# Designing a minibinder against a family 2 glycosyltransferase

The target is a glycosyltransferase family 2 protein from Glutamicibacter arilaitensis, possibly a single domain of it.

Target sequence: MRKAVKSTMTLIPGRISVVIPAYNQEAYICDALSSLVRQKLGRWELEVLVVDDASDDQTAALVRSYQDQLPGLKLISLTENAGVSAARNAGLEQATGEYFTFLDPDDWYSPSTWKRWPNP

Starting minibinder, 89 residues: QSFIFDVQMKAYLEAFRDSKKIELKLKILKYIFKGLIFRNNLNEENVEKNYEFLKEVVKKYTKEEDKEELYKKLESFKEKFLKEVKELQ

In silico complex, binder last:
């Protein structure tokens, strides 16, 4: 332990954290997650953090069905609907990547999204 | 098409505004500072511009008792990047 400054924000080089705040998104969440499965990452690694904002549809179950296809996938379940800002912040608290971005659950990325990023 | 630095900036600022914990605010500032450096050339002018921009973000969205700690961290980020600029000369 160096100083009390000991960063609680140890960020992993070469990792991008994608934070997805989701509430009742069963109609769209699979397309969003499938777009991440299809990413050509080069030297980047994805950490995918879905924050389920207390959905009452199939959103969480659908997210769980992607765990084998997205090894870096984490599902963070909130106990009550707290809104998109709270869901985003809950995901950011868990994020470990050198960089992060948000992906709305009704959106998606093209396969080459991260090929153009600078190397770590 | 920018997906991190231009399109995401509004969401990053909203996350900063709405975060309650100072450690999360620091994490968000670090991400924003790094992102702005990637968008711009690493030079003294851009480092100073990024610093001044983020001081205003802290001023606008941070309760008074937390401002000093965040300003100190921003100063630390600025000094680190200015040192890197000098090493490129």
């Amino acid at each position: 332990m160096r100083k009390a400054v000991k960063s609680t924000m140890t960020l992993i080089p070469g990792r991008i954290s994608v934070v997805i705040p989701a509430y009742n998104q069963e109609a769209y969440i699979c397309d969003a997650l499938s777009s991440l499965v299809r990413q050509k990452l080069g030297r980047w690694e994805l950490e995918v953090l879905v924050v389920d904002d207390a959905s009452d549809d199939q959103t969480a179950a659908l997210v769980r069905s992607y765990q084998d296809q997205l090894p870096g996938l984490k599902l963070i379940s909130l106990t009550e609907n707290a809104g998109v800002s709270a869901a985003r912040n809950a995901g950011l608290e868990q994020a470990t990547g050198e960089y992060f971005t948000f992906l709305d659950p009704d959106d998606w990325y093209s396969p080459s999204t991260w090929k153009r990023w600078p190397n770590p | 098409q920018s997906f991190i630095f231009d399109v995401q900036m509004k969401a990053y600022l909203e996350a900063f505004r709405d975060s309650k914990k100072i450690e999360l605010k620091l994490k968000i500032l670090k991400y924003i500072f790094k992102g702005l450096i990637f968008r711009n050339n690493l030079n003294e002018e851009n480092v100073e511009k990024n610093y001044e921009f983020l001081k205003e973000v802290v001023k606008k969205y941070t309760k008074e008792e937390d401002k000093e700690e965040l300003y100190k961290k921003l100063e630390s980020f600025k000094e680190k990047f200015l040192k890197e600029v000098k090493e490129l000369q």

The site spans a target helix bearing S85, R88, N89, L92 and E93, a strand from Y99 to F102, and loop residues including M9, L11, E98 and W117. The binder faces it with two helices. Each candidate is compared with the working design, the best so far. All structures and effects are computed, not measured by experiment.

## S19Y and K30R

If the binder takes on S19Y and K30R, its engagement with the target will likely be severely impaired. Binder loop residue S19 grazes target N89, while K30, in helix 2, rests on target L11. Both replacements are larger, but the candidate has no reliable pose to show whether either causes crowding.

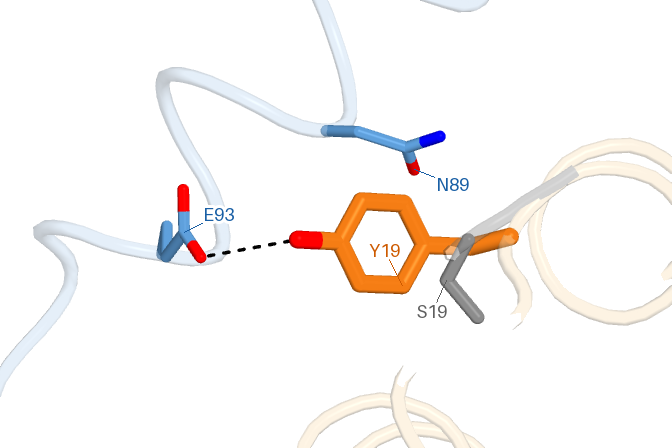
S19Y near target N89 and E93, with the old side chain gray, the new one orange and target residues blue. The close-ups each come from a single predicted structure, whose polar contacts are dashed; the description keeps to bonds found in a majority of the models.

## A15L

With A15L, the binder is predicted to bind far more loosely. In helix 1, A15 lies just within reach of target N89, L92 and F102. With leucine, no dependable pose emerges, suggesting that this space is too tight for a bulky side chain.

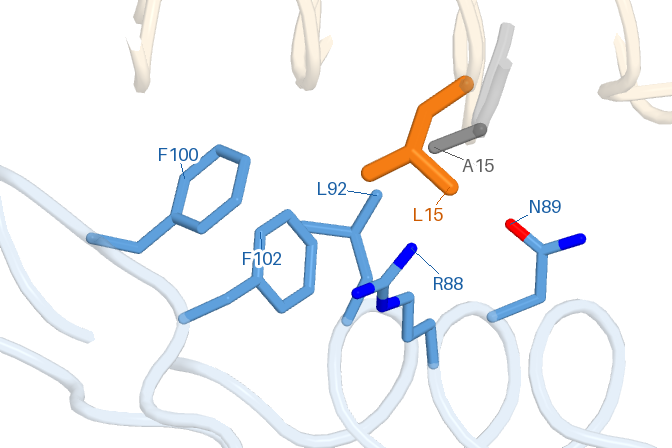
A15L among target R88, N89, L92, F100 and F102.

## L24Y and L26I

Together, L24Y and L26I are a large predicted loss for binding. In binder helix 2, L24 lies against target N89, L92 and E93, whereas L26 only brushes target M9. The candidate cannot be placed reliably. An oversized ring at 24 is a plausible cause, though the pairing leaves this open.

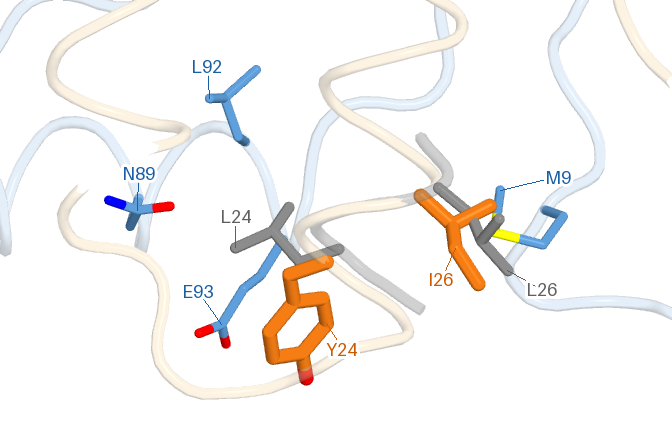
L24Y and L26I with target M9, N89, L92 and E93.

## F38M

The computed verdict on F38M is an equivalent binder. In helix 2, F38 contacts target Y99 and P118; flexible methionine keeps both and reaches target W117. Binder Y31 meanwhile trades target E98 for L92. An aromatic ring appears unnecessary at 38, but the working design is unchanged.

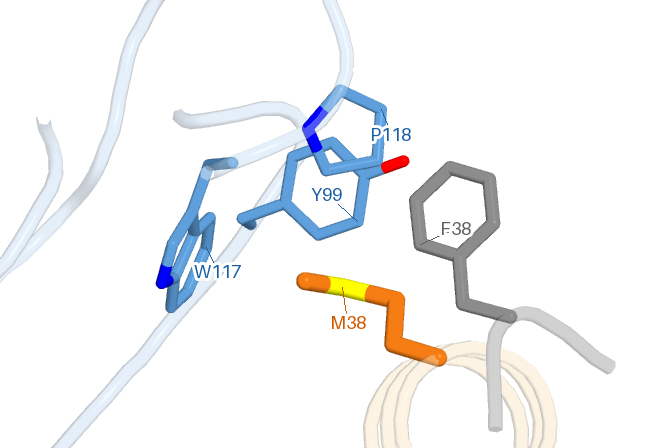
F38M beside target Y99, W117 and P118.

## E14N

The E14N variant is expected to bind less tightly than the working design. E14, in binder helix 1, forms a salt bridge with target R88. Shorter, uncharged asparagine makes no lasting contact, so the lost charge pair probably explains the decline.

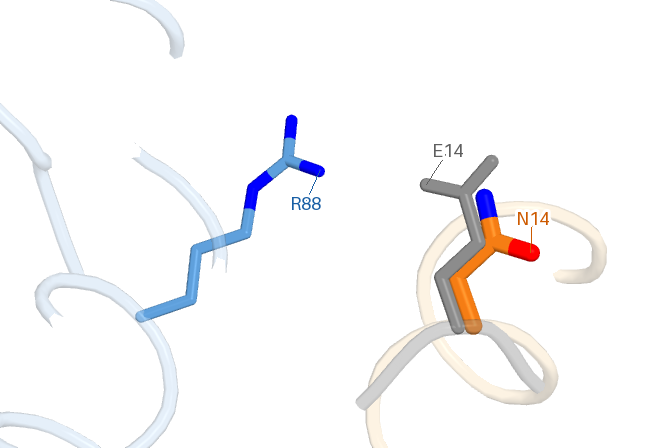
E14N opposite target R88.

## E14S and L24N

With E14S and L24N, engagement will likely be much weaker. Serine cannot supply the salt bridge to target R88, and asparagine puts a polar amide where leucine covers target L92. Either could contribute to the absence of a credible pose.

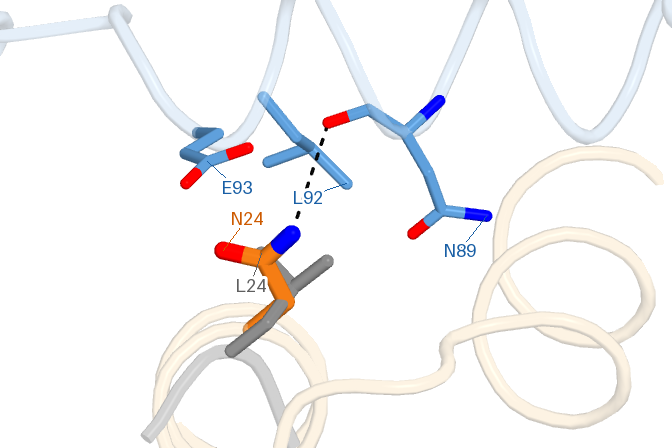
L24N beside target N89, L92 and E93.

## A15S and F38L

Once A15S and F38L are adopted, the modelled binder holds the target more tightly. Where alanine makes only glancing contact, S15 hydrogen-bonds to target N89, including through a backbone group. L38 keeps target Y99 and exchanges P118 for W117.

Elsewhere, binder A11 meets target R88, E14 gains a backbone hydrogen bond with target S85, and Y31 shifts from target E98 to L92. Binder K34 loses its salt bridge to E98. A small hydroxyl seems well suited to the space that rejects leucine, but neither substitution is tested alone. Both enter the working design.

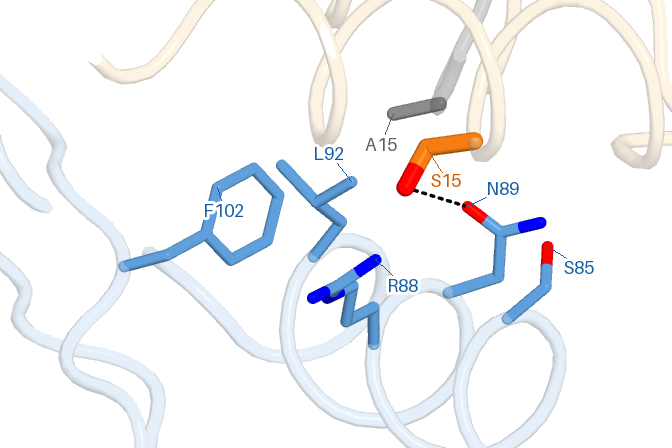
A15S among target S85, R88, N89, L92 and F102.

## S15W and Y31E

The pair S15W and Y31E is a major predicted loss, leaving no trustworthy pose. Tryptophan replaces the small serine bonded to target N89. Glutamate removes a helix 2 ring that lies against target L11, L92, Y99 and F100, and from which the hydroxyl can bond to the target G97 backbone. Crowding and a charge in hydrophobic surroundings are both plausible causes.

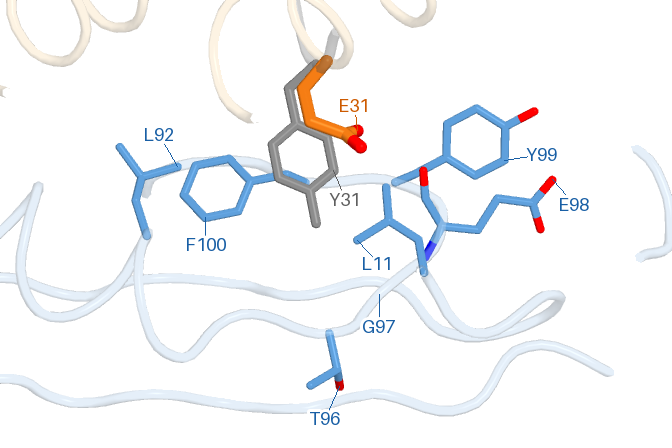
Y31E laid onto the earlier design's pose, among target L11, L92 and T96 through F100.

## Q8N

For Q8N, the prediction is an equivalent binder. Q8, in helix 1, hydrogen-bonds to target T101 and the F102 backbone, and also leans on F102. The shorter amide retains only the T101 bond, while binder K27 gains packing against target L92. The position seems to tolerate shortening, but Q8 stays.

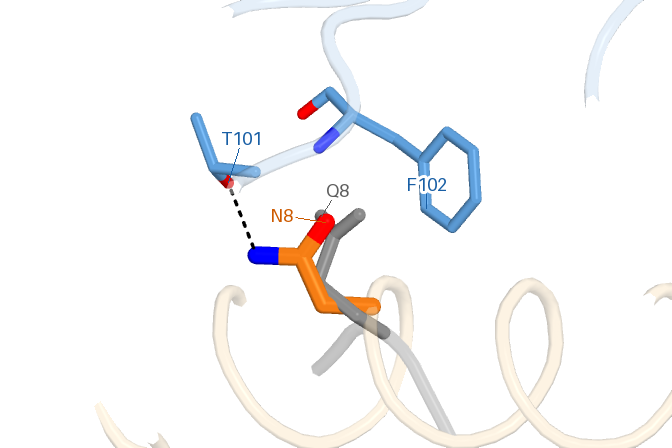
Q8N beside target T101 and F102.

## L24A and K34R

The variant carrying L24A and K34R is expected to bind far less tightly than the working design. Alanine removes most of the side chain covering target N89, L92 and E93; arginine replaces a helix 2 lysine lying on target E98 and Y99. No reliable pose results. Suspicion again falls on position 24, although it never changes alone.

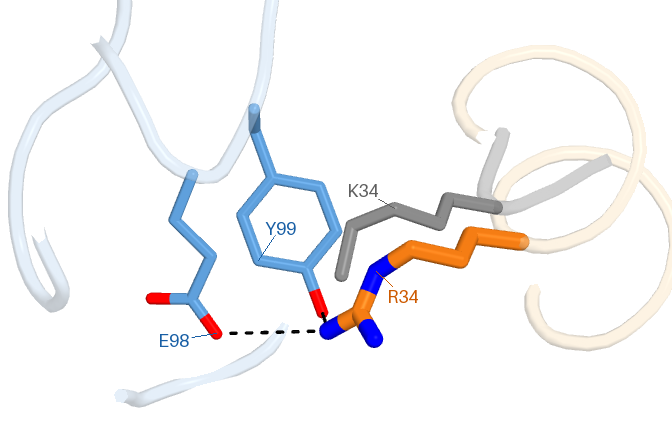
K34R beside target E98 and Y99.

## E23A

If the binder takes on E23A, its engagement will likely be preserved. E23, in helix 2, rests against target T8, which alanine scarcely reaches. That contact appears to contribute little, and the working design stays as it is.

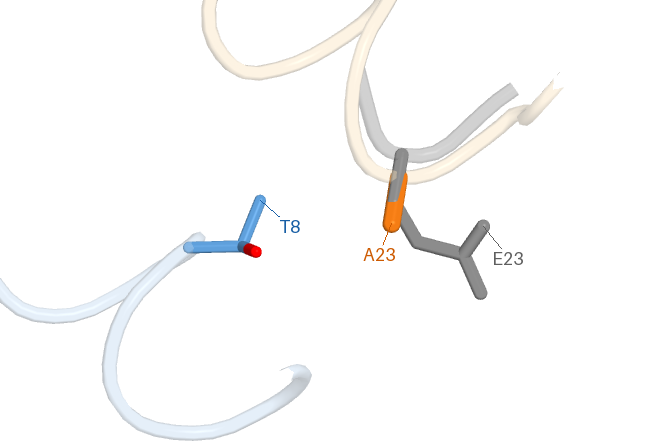
E23A near target T8.

## T62S

With T62S, the binder is predicted to bind as before. Neither residue at this loop position makes a stable target contact. The backbone hydrogen bond between binder E14 and target S85 disappears without evident cost. The substitution is not kept.

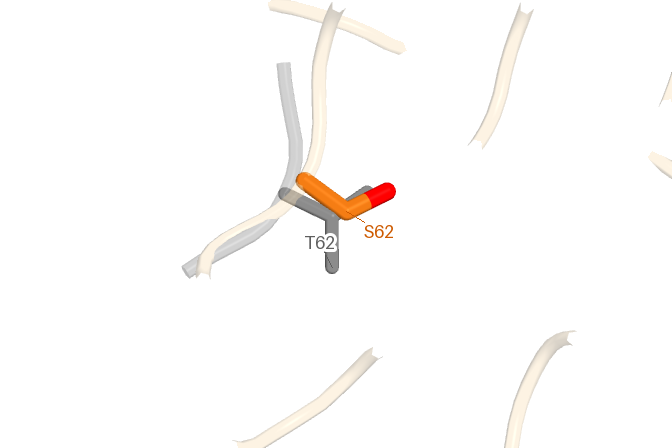
T62S, with no target residue close enough to be drawn.

## L38I

L38I is computed to be binding-neutral. Isoleucine retains leucine's contacts with target Y99 and W117 and adds P118, while binder E14 again loses its bond to target S85. As with methionine, the exact hydrophobic shape seems to matter little. L38 remains.

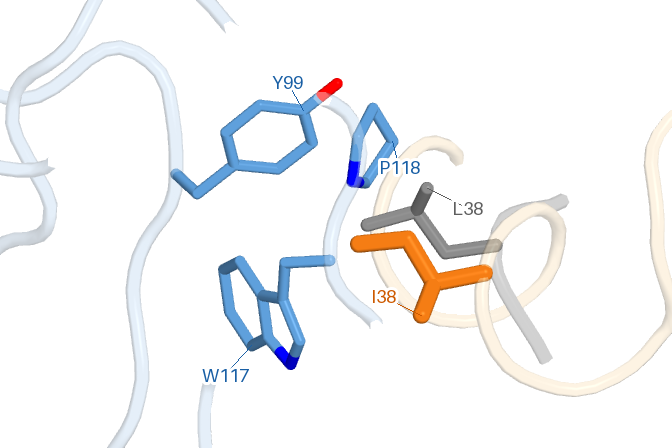
L38I beside target Y99, W117 and P118.

## K30Y

The modelled verdict on K30Y is an improved binder. K30 hydrogen-bonds to the target M9 backbone and touches L11. Tyrosine gives up the bond but packs against both residues, and binder K34 regains its salt bridge with target E98. A broad ring probably covers these hydrophobic side chains better than lysine does. Y30 joins the working design.

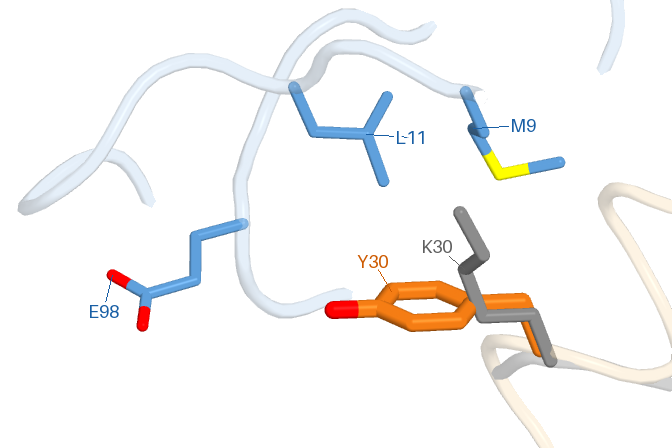
K30Y with target M9, L11 and E98.

## K34A

The K34A variant is expected to bind more tightly than the working design. Alanine gives up the salt bridge with target E98 but still touches Y99, which binder I37 now contacts too. Removing the long lysine may let the helix settle against that ring, while an exposed salt bridge may be worth little in competition with water. A34 is carried forward.

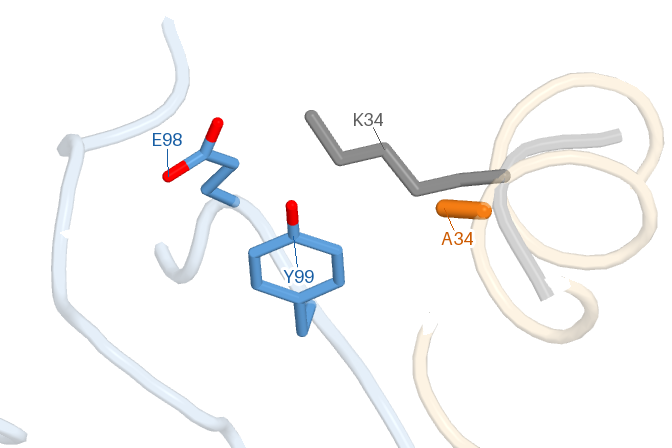
K34A beside target E98 and Y99.

## L26V and Y31H

With L26V and Y31H, engagement will likely be greatly impaired. Binder position 26 has no persistent target contact before or after. H31 still touches target Y99 and F100 but loses L11, L92 and the hydrogen bond to the G97 backbone. The smaller ring is the likelier cause, though valine could also disturb the helix. Neither substitution is kept.

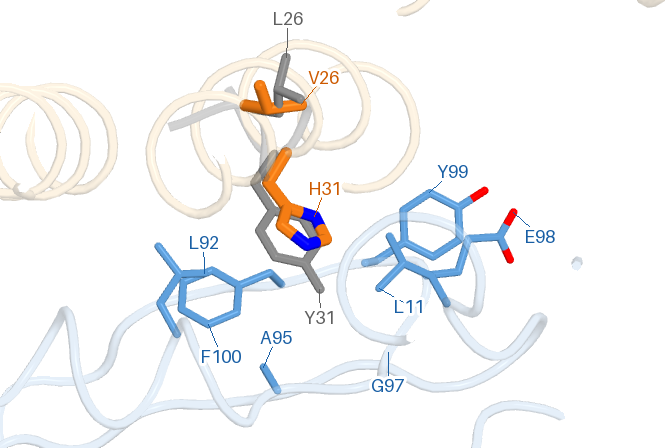
Y31H and L26V with target L11, L92, A95 and G97 through F100.

## The final design

The best design carries A15S, K30Y, K34A and F38L. It is predicted to bind far better than the starting design, and its interface is modelled with confidence.

Final sequence: QSFIFDVQMKAYLESFRDSKKIELKLKILYYIFAGLILRNNLNEENVEKNYEFLKEVVKKYTKEEDKEELYKKLESFKEKFLKEVKELQ

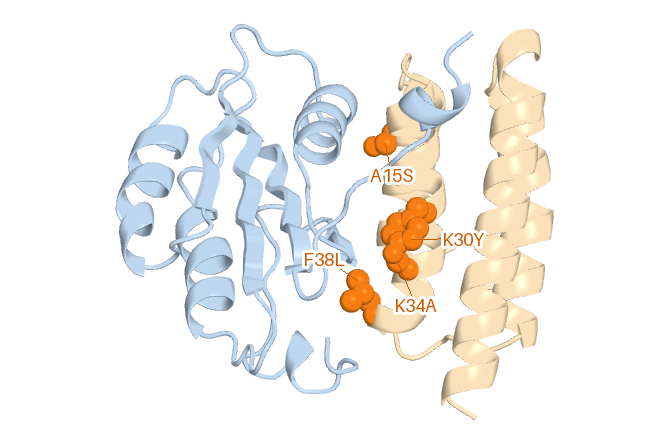
The final complex, with the target pale blue, the binder pale orange and side chains that differ from the start as orange spheres.

## What this target wants from a binder

On binder helix 1, the predictions favor an acidic residue at 14 facing target R88 and a small one at 15, with serine able to bond to target N89. Either amide serves at 8. Binder Y12, against target F100 and F102, and the salt bridge from K21 to target E93 persist in the final model but are untested.

On helix 2, the predictions favor tyrosine at 30 over target M9 and L11, alanine at 34 beside target Y99, and a hydrophobic side chain of almost any shape tried at 38. They also support keeping L24 against target L92 and Y31 between that residue and the target strand, although the evidence for both comes from paired substitutions.

The changes to avoid are bulk at 15, loss of the charge at 14 and, more tentatively, replacement of L24 or Y31. Salt bridges need individual judgment: the one to target R88 appears valuable, while the one to target E98 can be surrendered with a predicted gain.